# Editing a nanobody against a Flavobacterium DUF4907 protein

Target, a DUF4907 domain-containing protein from Flavobacterium: MFLFVSCNKAESFKVQSLKTNSGWGYTISKDDKIIIKQTVIPVISDNKSFKTEKEALSVGNLVLQKLKDDLSPTVTKKDLFLLAIKT

Starting nanobody, numbered sequentially along the chain: QLQLQESGPGLVKPSETLSLTCTVSGGSVSTEGYGWGWIRQPPGKGLEWIGHIDHSGITVYNPSLENRVTISVDTSKNQFSLKLSSVTAADTAVYYCARFLIRSYYRRYLDYRGQGTLVTVSS

Here is the predicted structure of the unmutated complex.
């Protein structure tokens, strides 16, 4: 008996929060190996972490959705605005 | 025209950190739509993607190497860098800096690369 292993690649991505020295970030792993590690708010040049775990995960979940949709995992200033990220 | 030039030591001792810099001319590391990163070719083997960083600062790593790899960009110098920690003889390779056209996580296309620099890990 052979069960198909057709789990698509999107199901292997996971986001987790990450505590940093100055706040929060996130990681995204694929098959339990980290492929993205974000310790500062993207787009913003001041190297500040997210102020809250919830904010970090909201951006991390956006990037995760982009990965699931086979899109570039980039973040824009508009994304940060729509997610109400305190910068 | 776009040019990429690797610089850094050609010899690194085991357990130390391999550190390379790529200087970009004829283009900008801040250009949207591209990843700036690294590939390598160990002797007698194929090319291996190491990782890349995009204009927004999102860094994507080869999962087999991510725990040892740091890629960063210095926009003021139009440069990006590689640090690979805890090297062993298996990390001996020709290292190329590269620009990738990024369509998704799985669809990255080598666009330009440097001439390559041999880095030997040897005691």

Every structure and outcome here is computed, so the verdicts reflect predicted interfaces rather than measured affinities.

Round 1. The starting design is the first parent, and V60L+I102A edits its Val60 in CDR2, which rests on target Ile36, and Ile102 in CDR3, which grazes target Ser72. Predicted binding is weaker, so the parent stays. Leu60 additionally reaches target Pro73 and Ala102 remains marginal, while binder Glu66 loses its hydrogen bond to target Ile34. Trimming Ile102 may unsettle CDR3, though the two edits cannot be separated.

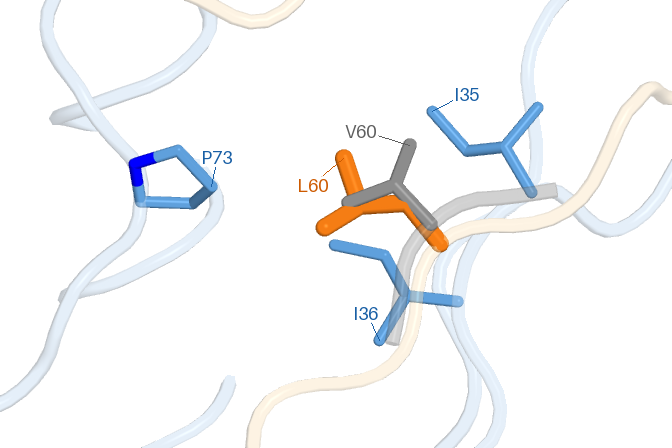
V60L, with the old side chain in gray, the new one in orange, and target Ile35, Ile36 and Pro73 in blue. These views use one predicted model apiece and draw its polar contacts as dashes; the description keeps to bonds found in a majority of the models.

Round 2. R103G+Y106F changes binder Arg103, whose backbone pairs with that of target Ser72, and Tyr106, which lies against target Lys9, Phe13 and Lys30. Predicted affinity is essentially unchanged, and the parent is kept. Gly103 makes the same backbone bond, and Phe106 still covers target Phe13 and Lys30. Neither the arginine side chain nor the tyrosine hydroxyl appears essential here.

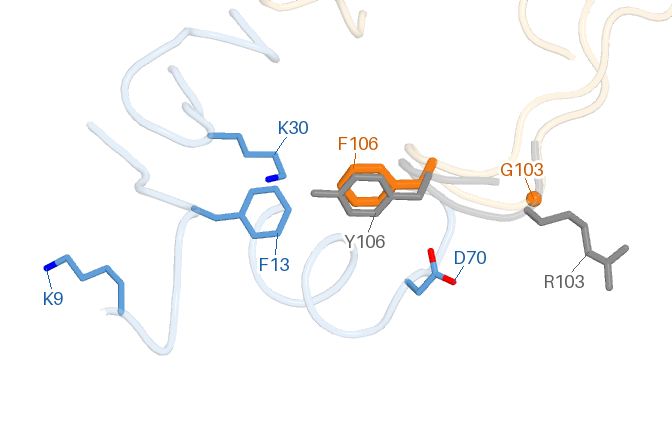
R103G+Y106F, with target Lys9, Phe13, Lys30 and Asp70.

Round 3. V60L+I102V returns to binder Val60, on target Ile36, and binder Ile102, at the edge of target Ser72. The pair is expected to reduce affinity sharply and is dropped. No reliable pose emerges, so contacts cannot explain the loss. As in round 1, a longer residue 60 accompanies a shorter residue 102, leaving the responsibility unresolved.

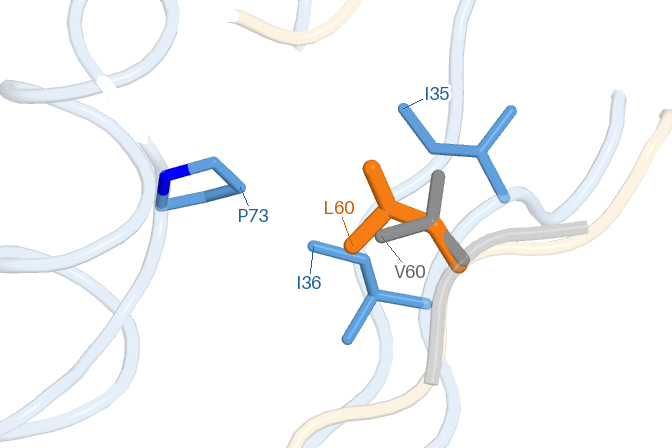
V60L beside target Ile35, Ile36 and Pro73.

Round 4. G57A+T59A alters two lightly engaged CDR2 residues: Gly57 brushes target Gln38, and Thr59 skims target Ile35, Ile36 and Lys37. Predicted affinity increases, and this design becomes the parent. Ala59 forms a main-chain hydrogen bond with target Lys37, and Ala57 sits near target Val40. The backbone of binder Ser56 switches partners from target Val43 to Gln38. The alanines may help CDR2 settle along the target strand, although neither can be credited alone.

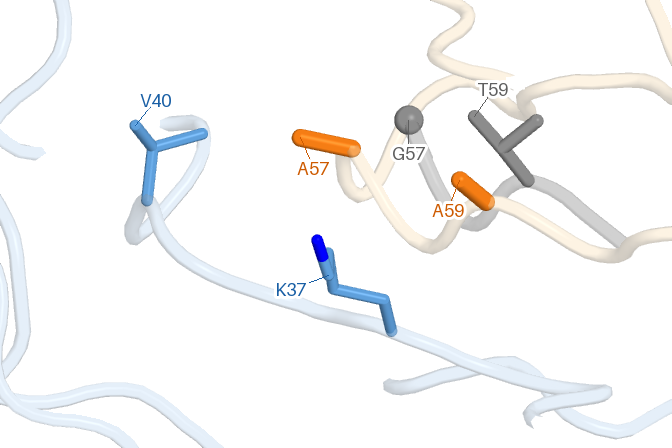
G57A+T59A, with target Lys37 and Val40.

Round 5. A59T+I102A restores threonine at binder Ala59, now backbone-paired with target Lys37, and shortens binder Ile102 beside target Ser72. The result is far inferior by the score and is set aside. Thr59 keeps the backbone pairing, and Ala102 even gains a backbone hydrogen bond to target Ser72, though binder Asn67 loses its bond to target Ile34. These contacts do little to explain so large a fall.

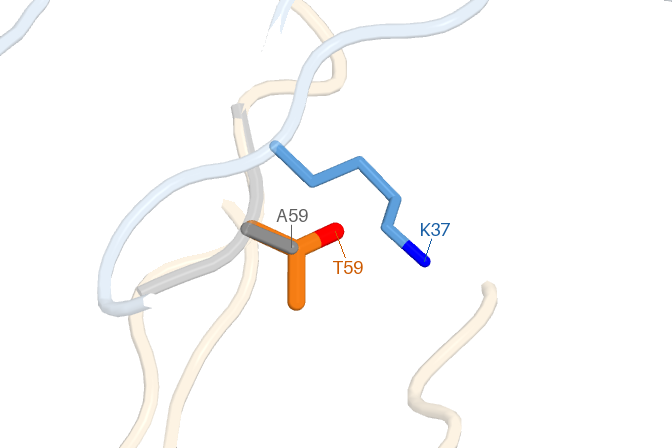
A59T next to target Lys37.

Round 6. In D54N+S104G, the binder's outgoing Asp54 hydrogen-bonds to target Thr74, while its Ser104 bonds to target Asp70 and leans on Asp70 and Leu71. The pair is predicted to boost binding, and both edits pass into the parent. Asn54 bonds to the backbone of target Pro73, Gly104 makes only glancing contacts, and binder Ser56 regains its pairing with target Val43. An amide can donate a hydrogen bond to a backbone carbonyl, which a carboxylate cannot, and glycine may ease the CDR3 turn. Either could contribute.

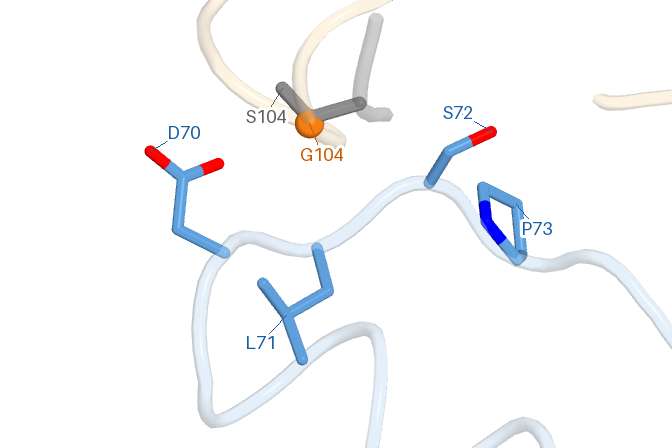
S104G, with target Asp70, Leu71, Ser72 and Pro73.

Round 7. A59R+Y106K puts two positive charges on the binder. In this parent, Ala59 only skims target Ile35, Ile36 and Gln38, while Tyr106 lies against target Phe13, Lys30 and Asp70 and bonds to Asp70 through its backbone. Predicted binding is much weaker, and the edits are discarded. Arg59 gains a backbone bond to target Gln38, but Lys106 retains just a faint contact with target Asp70. Lysine probably replaces the ring poorly beside target Lys30, and bulk at 59 may add to the cost.

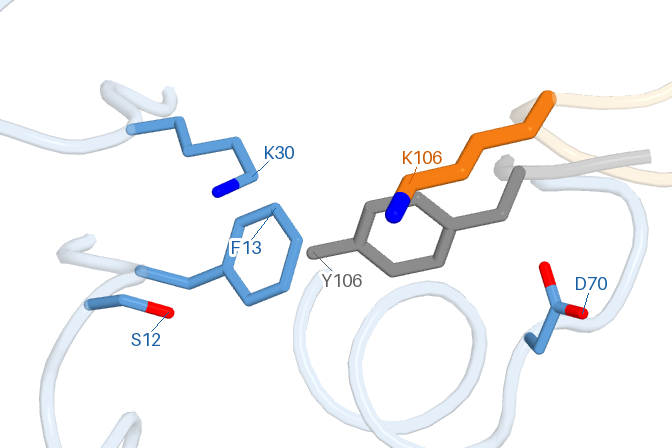
Y106K, with target Ser12, Phe13, Lys30 and Asp70.

Round 8. S56H+I102T replaces binder Ser56, which hydrogen-bonds to the backbones of target Val43 and Val75, and binder Ile102, now resting on target Ser72. Predicted affinity decreases steeply, leaving the parent in place. The variant cannot be placed on the target with confidence. An imidazole may be too large for the serine's niche, and threonine makes 102 smaller and more polar, but both explanations are conjecture.

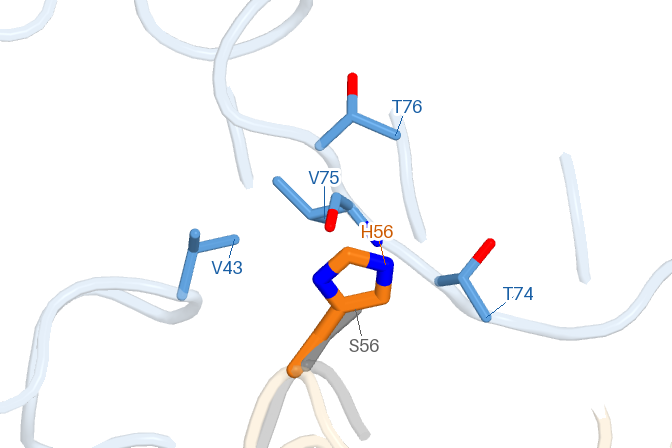
S56H laid onto the parent's pose, with target Val43, Thr74, Val75 and Thr76.

Round 9. I58W+Y106H edits binder Ile58, nestled among target Ile36, Pro42 and Val75, and binder Tyr106, on target Phe13, Lys30 and Asp70. This is predicted to diminish binding greatly and is not retained. The pose shifts: Trp58 meets target Ile36, Gln38 and Pro73, His106 hardly reaches target Asp70, and binder Asn54 loses its bond to target Pro73. The indole plausibly displaces CDR2, while histidine offers less nonpolar surface than tyrosine.

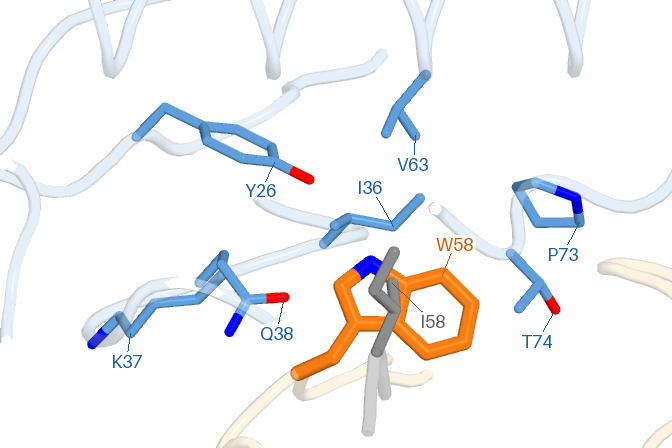
I58W amid target Tyr26, Ile36, Gln38, Val63 and Pro73.

Round 10. N54D+A59T reverts binder Asn54, bonded to the backbone of target Pro73, and binder Ala59, lightly touching target Ile35, Ile36 and Gln38. The reversions are expected to reduce affinity substantially, so the parent stands. Asp54 returns to target Thr74 and Thr59 pairs with the backbone of target Lys37, but binder Ile58 leaves target Ile36 and binder Glu66 loses a salt bridge to target Lys33. Threonine at 59 also featured in round 5, which casts suspicion on it without clearing Asp54.

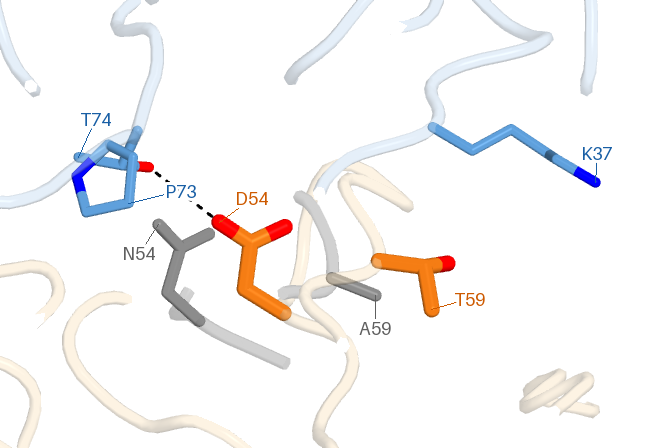
N54D+A59T, with target Lys37, Pro73 and Thr74.

Round 11. H55D+S56A changes binder His55, which rests on target Thr74, and binder Ser56, bonded to target Val43 and Val75. Predicted binding is about the same, and neither edit is adopted. Asp55 has no stable contact, while Ala56 loses target Val75 but keeps the main-chain bond to Val43. Binder Arg103 gains a backbone pairing with target Ser72. Small size may matter more at 56 than the hydroxyl does.

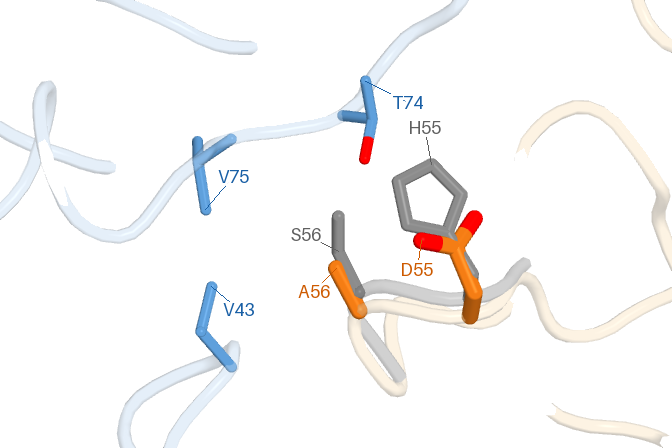
H55D+S56A, with target Val43, Thr74 and Val75.

Round 12. V60L+Y106L places leucines at binder Val60, on target Ile36, and binder Tyr106, on target Phe13, Lys30 and Asp70. The variant is level with the parent by the score and does not replace it. Leu60 spans target Ile35 and Ile36, whereas Leu106 keeps only the backbone bond to target Asp70. Either the ring is dispensable or the added packing at 60 compensates. Tolerance of Leu60 here also points toward position 102 as the trouble in rounds 1 and 3.

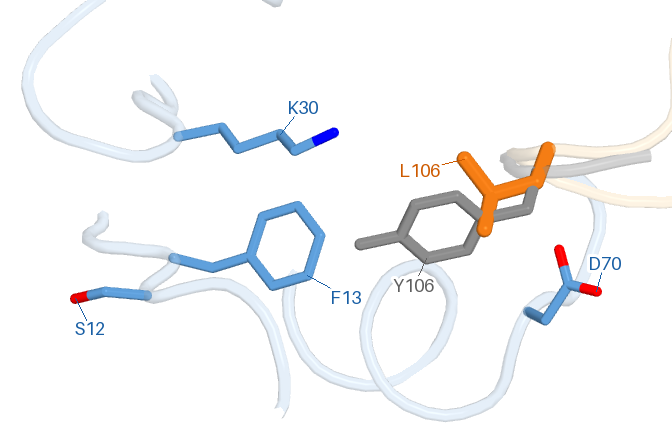
Y106L, with target Ser12, Phe13, Lys30 and Asp70.

Round 13. V60F+G104S enlarges binder Val60, on target Ile36, and restores serine at binder Gly104, which brushes target Asp70, Leu71 and Ser72. Predicted affinity hardly moves, and the parent continues. Phe60 contacts target Ile36 and Pro73, and Ser104 recovers its hydrogen bond to target Asp70, while binder Ile58 loses target Ile36. Position 60 seems to have room for a larger hydrophobe, although opposing effects could be cancelling.

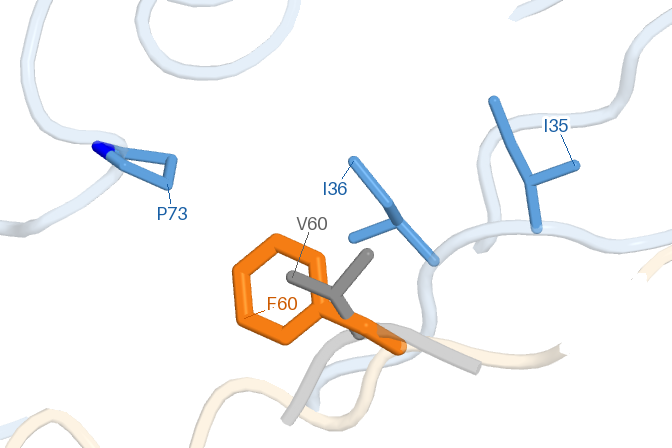
V60F beside target Ile35, Ile36 and Pro73.

Round 14. R103K+Y106I swaps binder Arg103, now only grazing target Asp70, Leu71 and Ser72, and binder Tyr106, against target Phe13, Lys30 and Asp70. Predicted binding is far weaker, and the pair is dropped. Lys103 stays peripheral and Ile106 keeps only the backbone bond to target Asp70, much as leucine did, so the contacts do not explain the difference. Isoleucine's beta branch may suit the loop poorly, but Lys103 cannot be excluded.

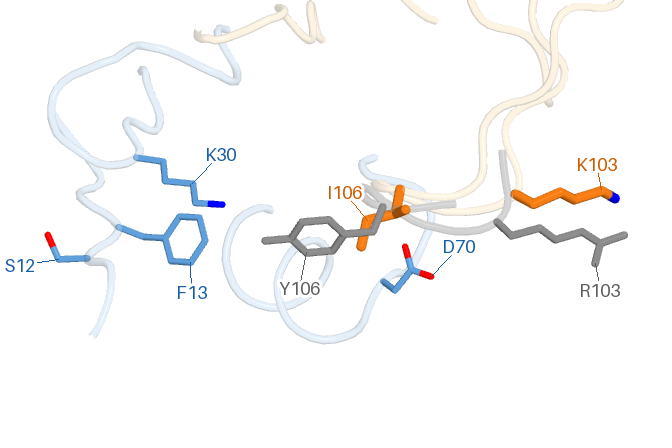
R103K+Y106I, with target Ser12, Phe13, Lys30 and Asp70.

Round 15. I58R+G104A replaces binder Ile58, among target Ile36, Pro42 and Val75, and adds a methyl to binder Gly104, near target Asp70, Leu71 and Ser72. Predicted affinity decreases greatly, so the parent is retained. There is no trustworthy pose to inspect. Burying a long, charged side chain among nonpolar residues is a likely penalty, while the alanine's share is unknown.

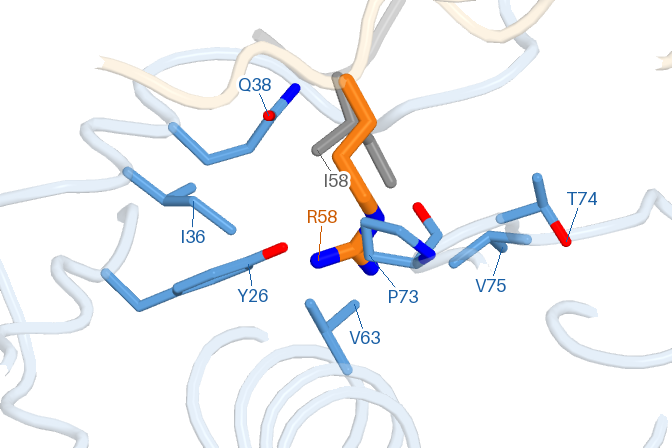
I58R laid onto the parent's pose, with target Tyr26, Ile36, Val63, Pro73 and Val75.

Round 16. I58V+G104S takes one carbon from binder Ile58, against target Ile36, Pro42 and Val75, and puts serine at binder Gly104, close to target Asp70. These edits are predicted to diminish binding and are not kept. Val58 holds only target Val75, and binder Asn54 loses its bond to target Pro73, although Ser104 bonds to target Asp70. Since Ser104 was tolerated in round 13, an underfilled hydrophobic site at 58 is the likelier cause.

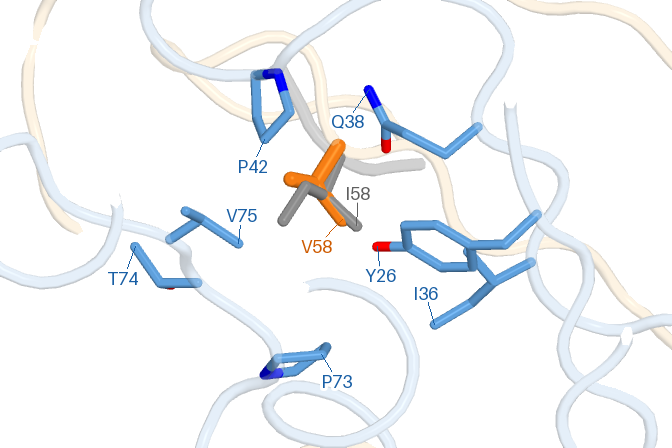
I58V amid target Tyr26, Ile36, Pro42, Pro73 and Val75.

Round 17. A59I+G104S changes binder Ala59, skimming target Ile35, Ile36 and Gln38, and binder Gly104, skimming target Asp70, Leu71 and Ser72. By the score the variant is far inferior, and the parent stays. Ile59 gains no firm contact. Ser104 bonds to target Asp70, but binder Tyr105 and Tyr106 lose their backbone bonds to that residue. Alongside the threonine and arginine results, this suggests that 59 needs to be small, though the CDR3 changes may also count.

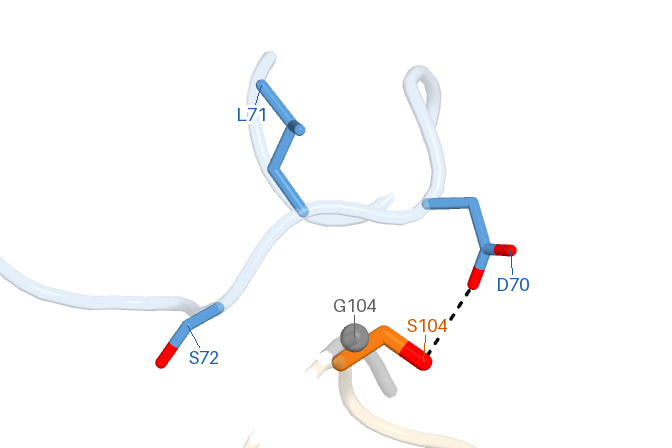
G104S, with target Asp70, Leu71 and Ser72.

The best design is the parent established in round 6, carrying D54N+G57A+T59A+S104G. Its predicted binding is much stronger than the starting nanobody's, and its interface is modelled with confidence.

Final sequence: QLQLQESGPGLVKPSETLSLTCTVSGGSVSTEGYGWGWIRQPPGKGLEWIGHINHSAIAVYNPSLENRVTISVDTSKNQFSLKLSSVTAADTAVYYCARFLIRGYYRRYLDYRGQGTLVTVSS

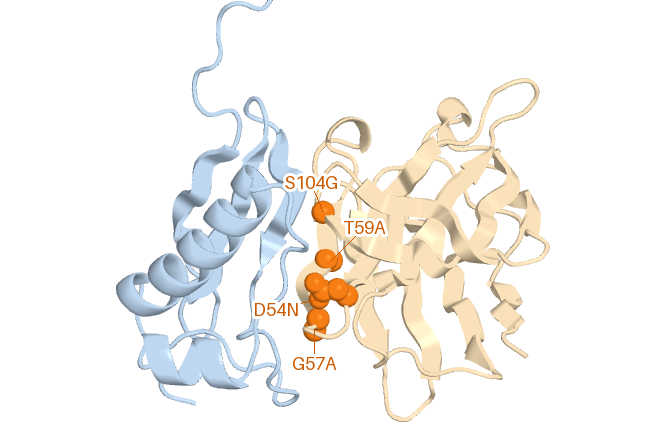
The whole final complex, with the target in pale blue, the binder in pale orange and the side chains that differ from the start as orange spheres.

For this target, the predictions favor a CDR2 that lies close along the strand containing target Ile35 to Gln38, held by backbone hydrogen bonds from binder Ala57 and Tyr61. They prefer small binder residues at 56, 57 and 59, and asparagine at 54 to reach the backbone of target Pro73. Isoleucine at binder 58 appears to fit target Ile36, Pro42 and Val75 best, whereas 60 accepts hydrophobes of several sizes. Framework Pro63, Glu66 and Asn67 extend the interface over target Lys33 to Ile35, with Glu66 supplying a salt bridge.

In CDR3, the favored model sets Tyr105 against target Phe13, Lys30, Ile35 and Leu67, and pairs Arg107 with target Asp70, though neither binder residue was varied. It keeps isoleucine at 102, glycine at 104 and tyrosine at 106, where phenylalanine and leucine also appear acceptable. Because all edits came in pairs, these preferences remain inferences. The predictions argue against bulk at binder 56 or 59, a charged or resized residue at 58, a shortened 102, and lysine, histidine or isoleucine at 106.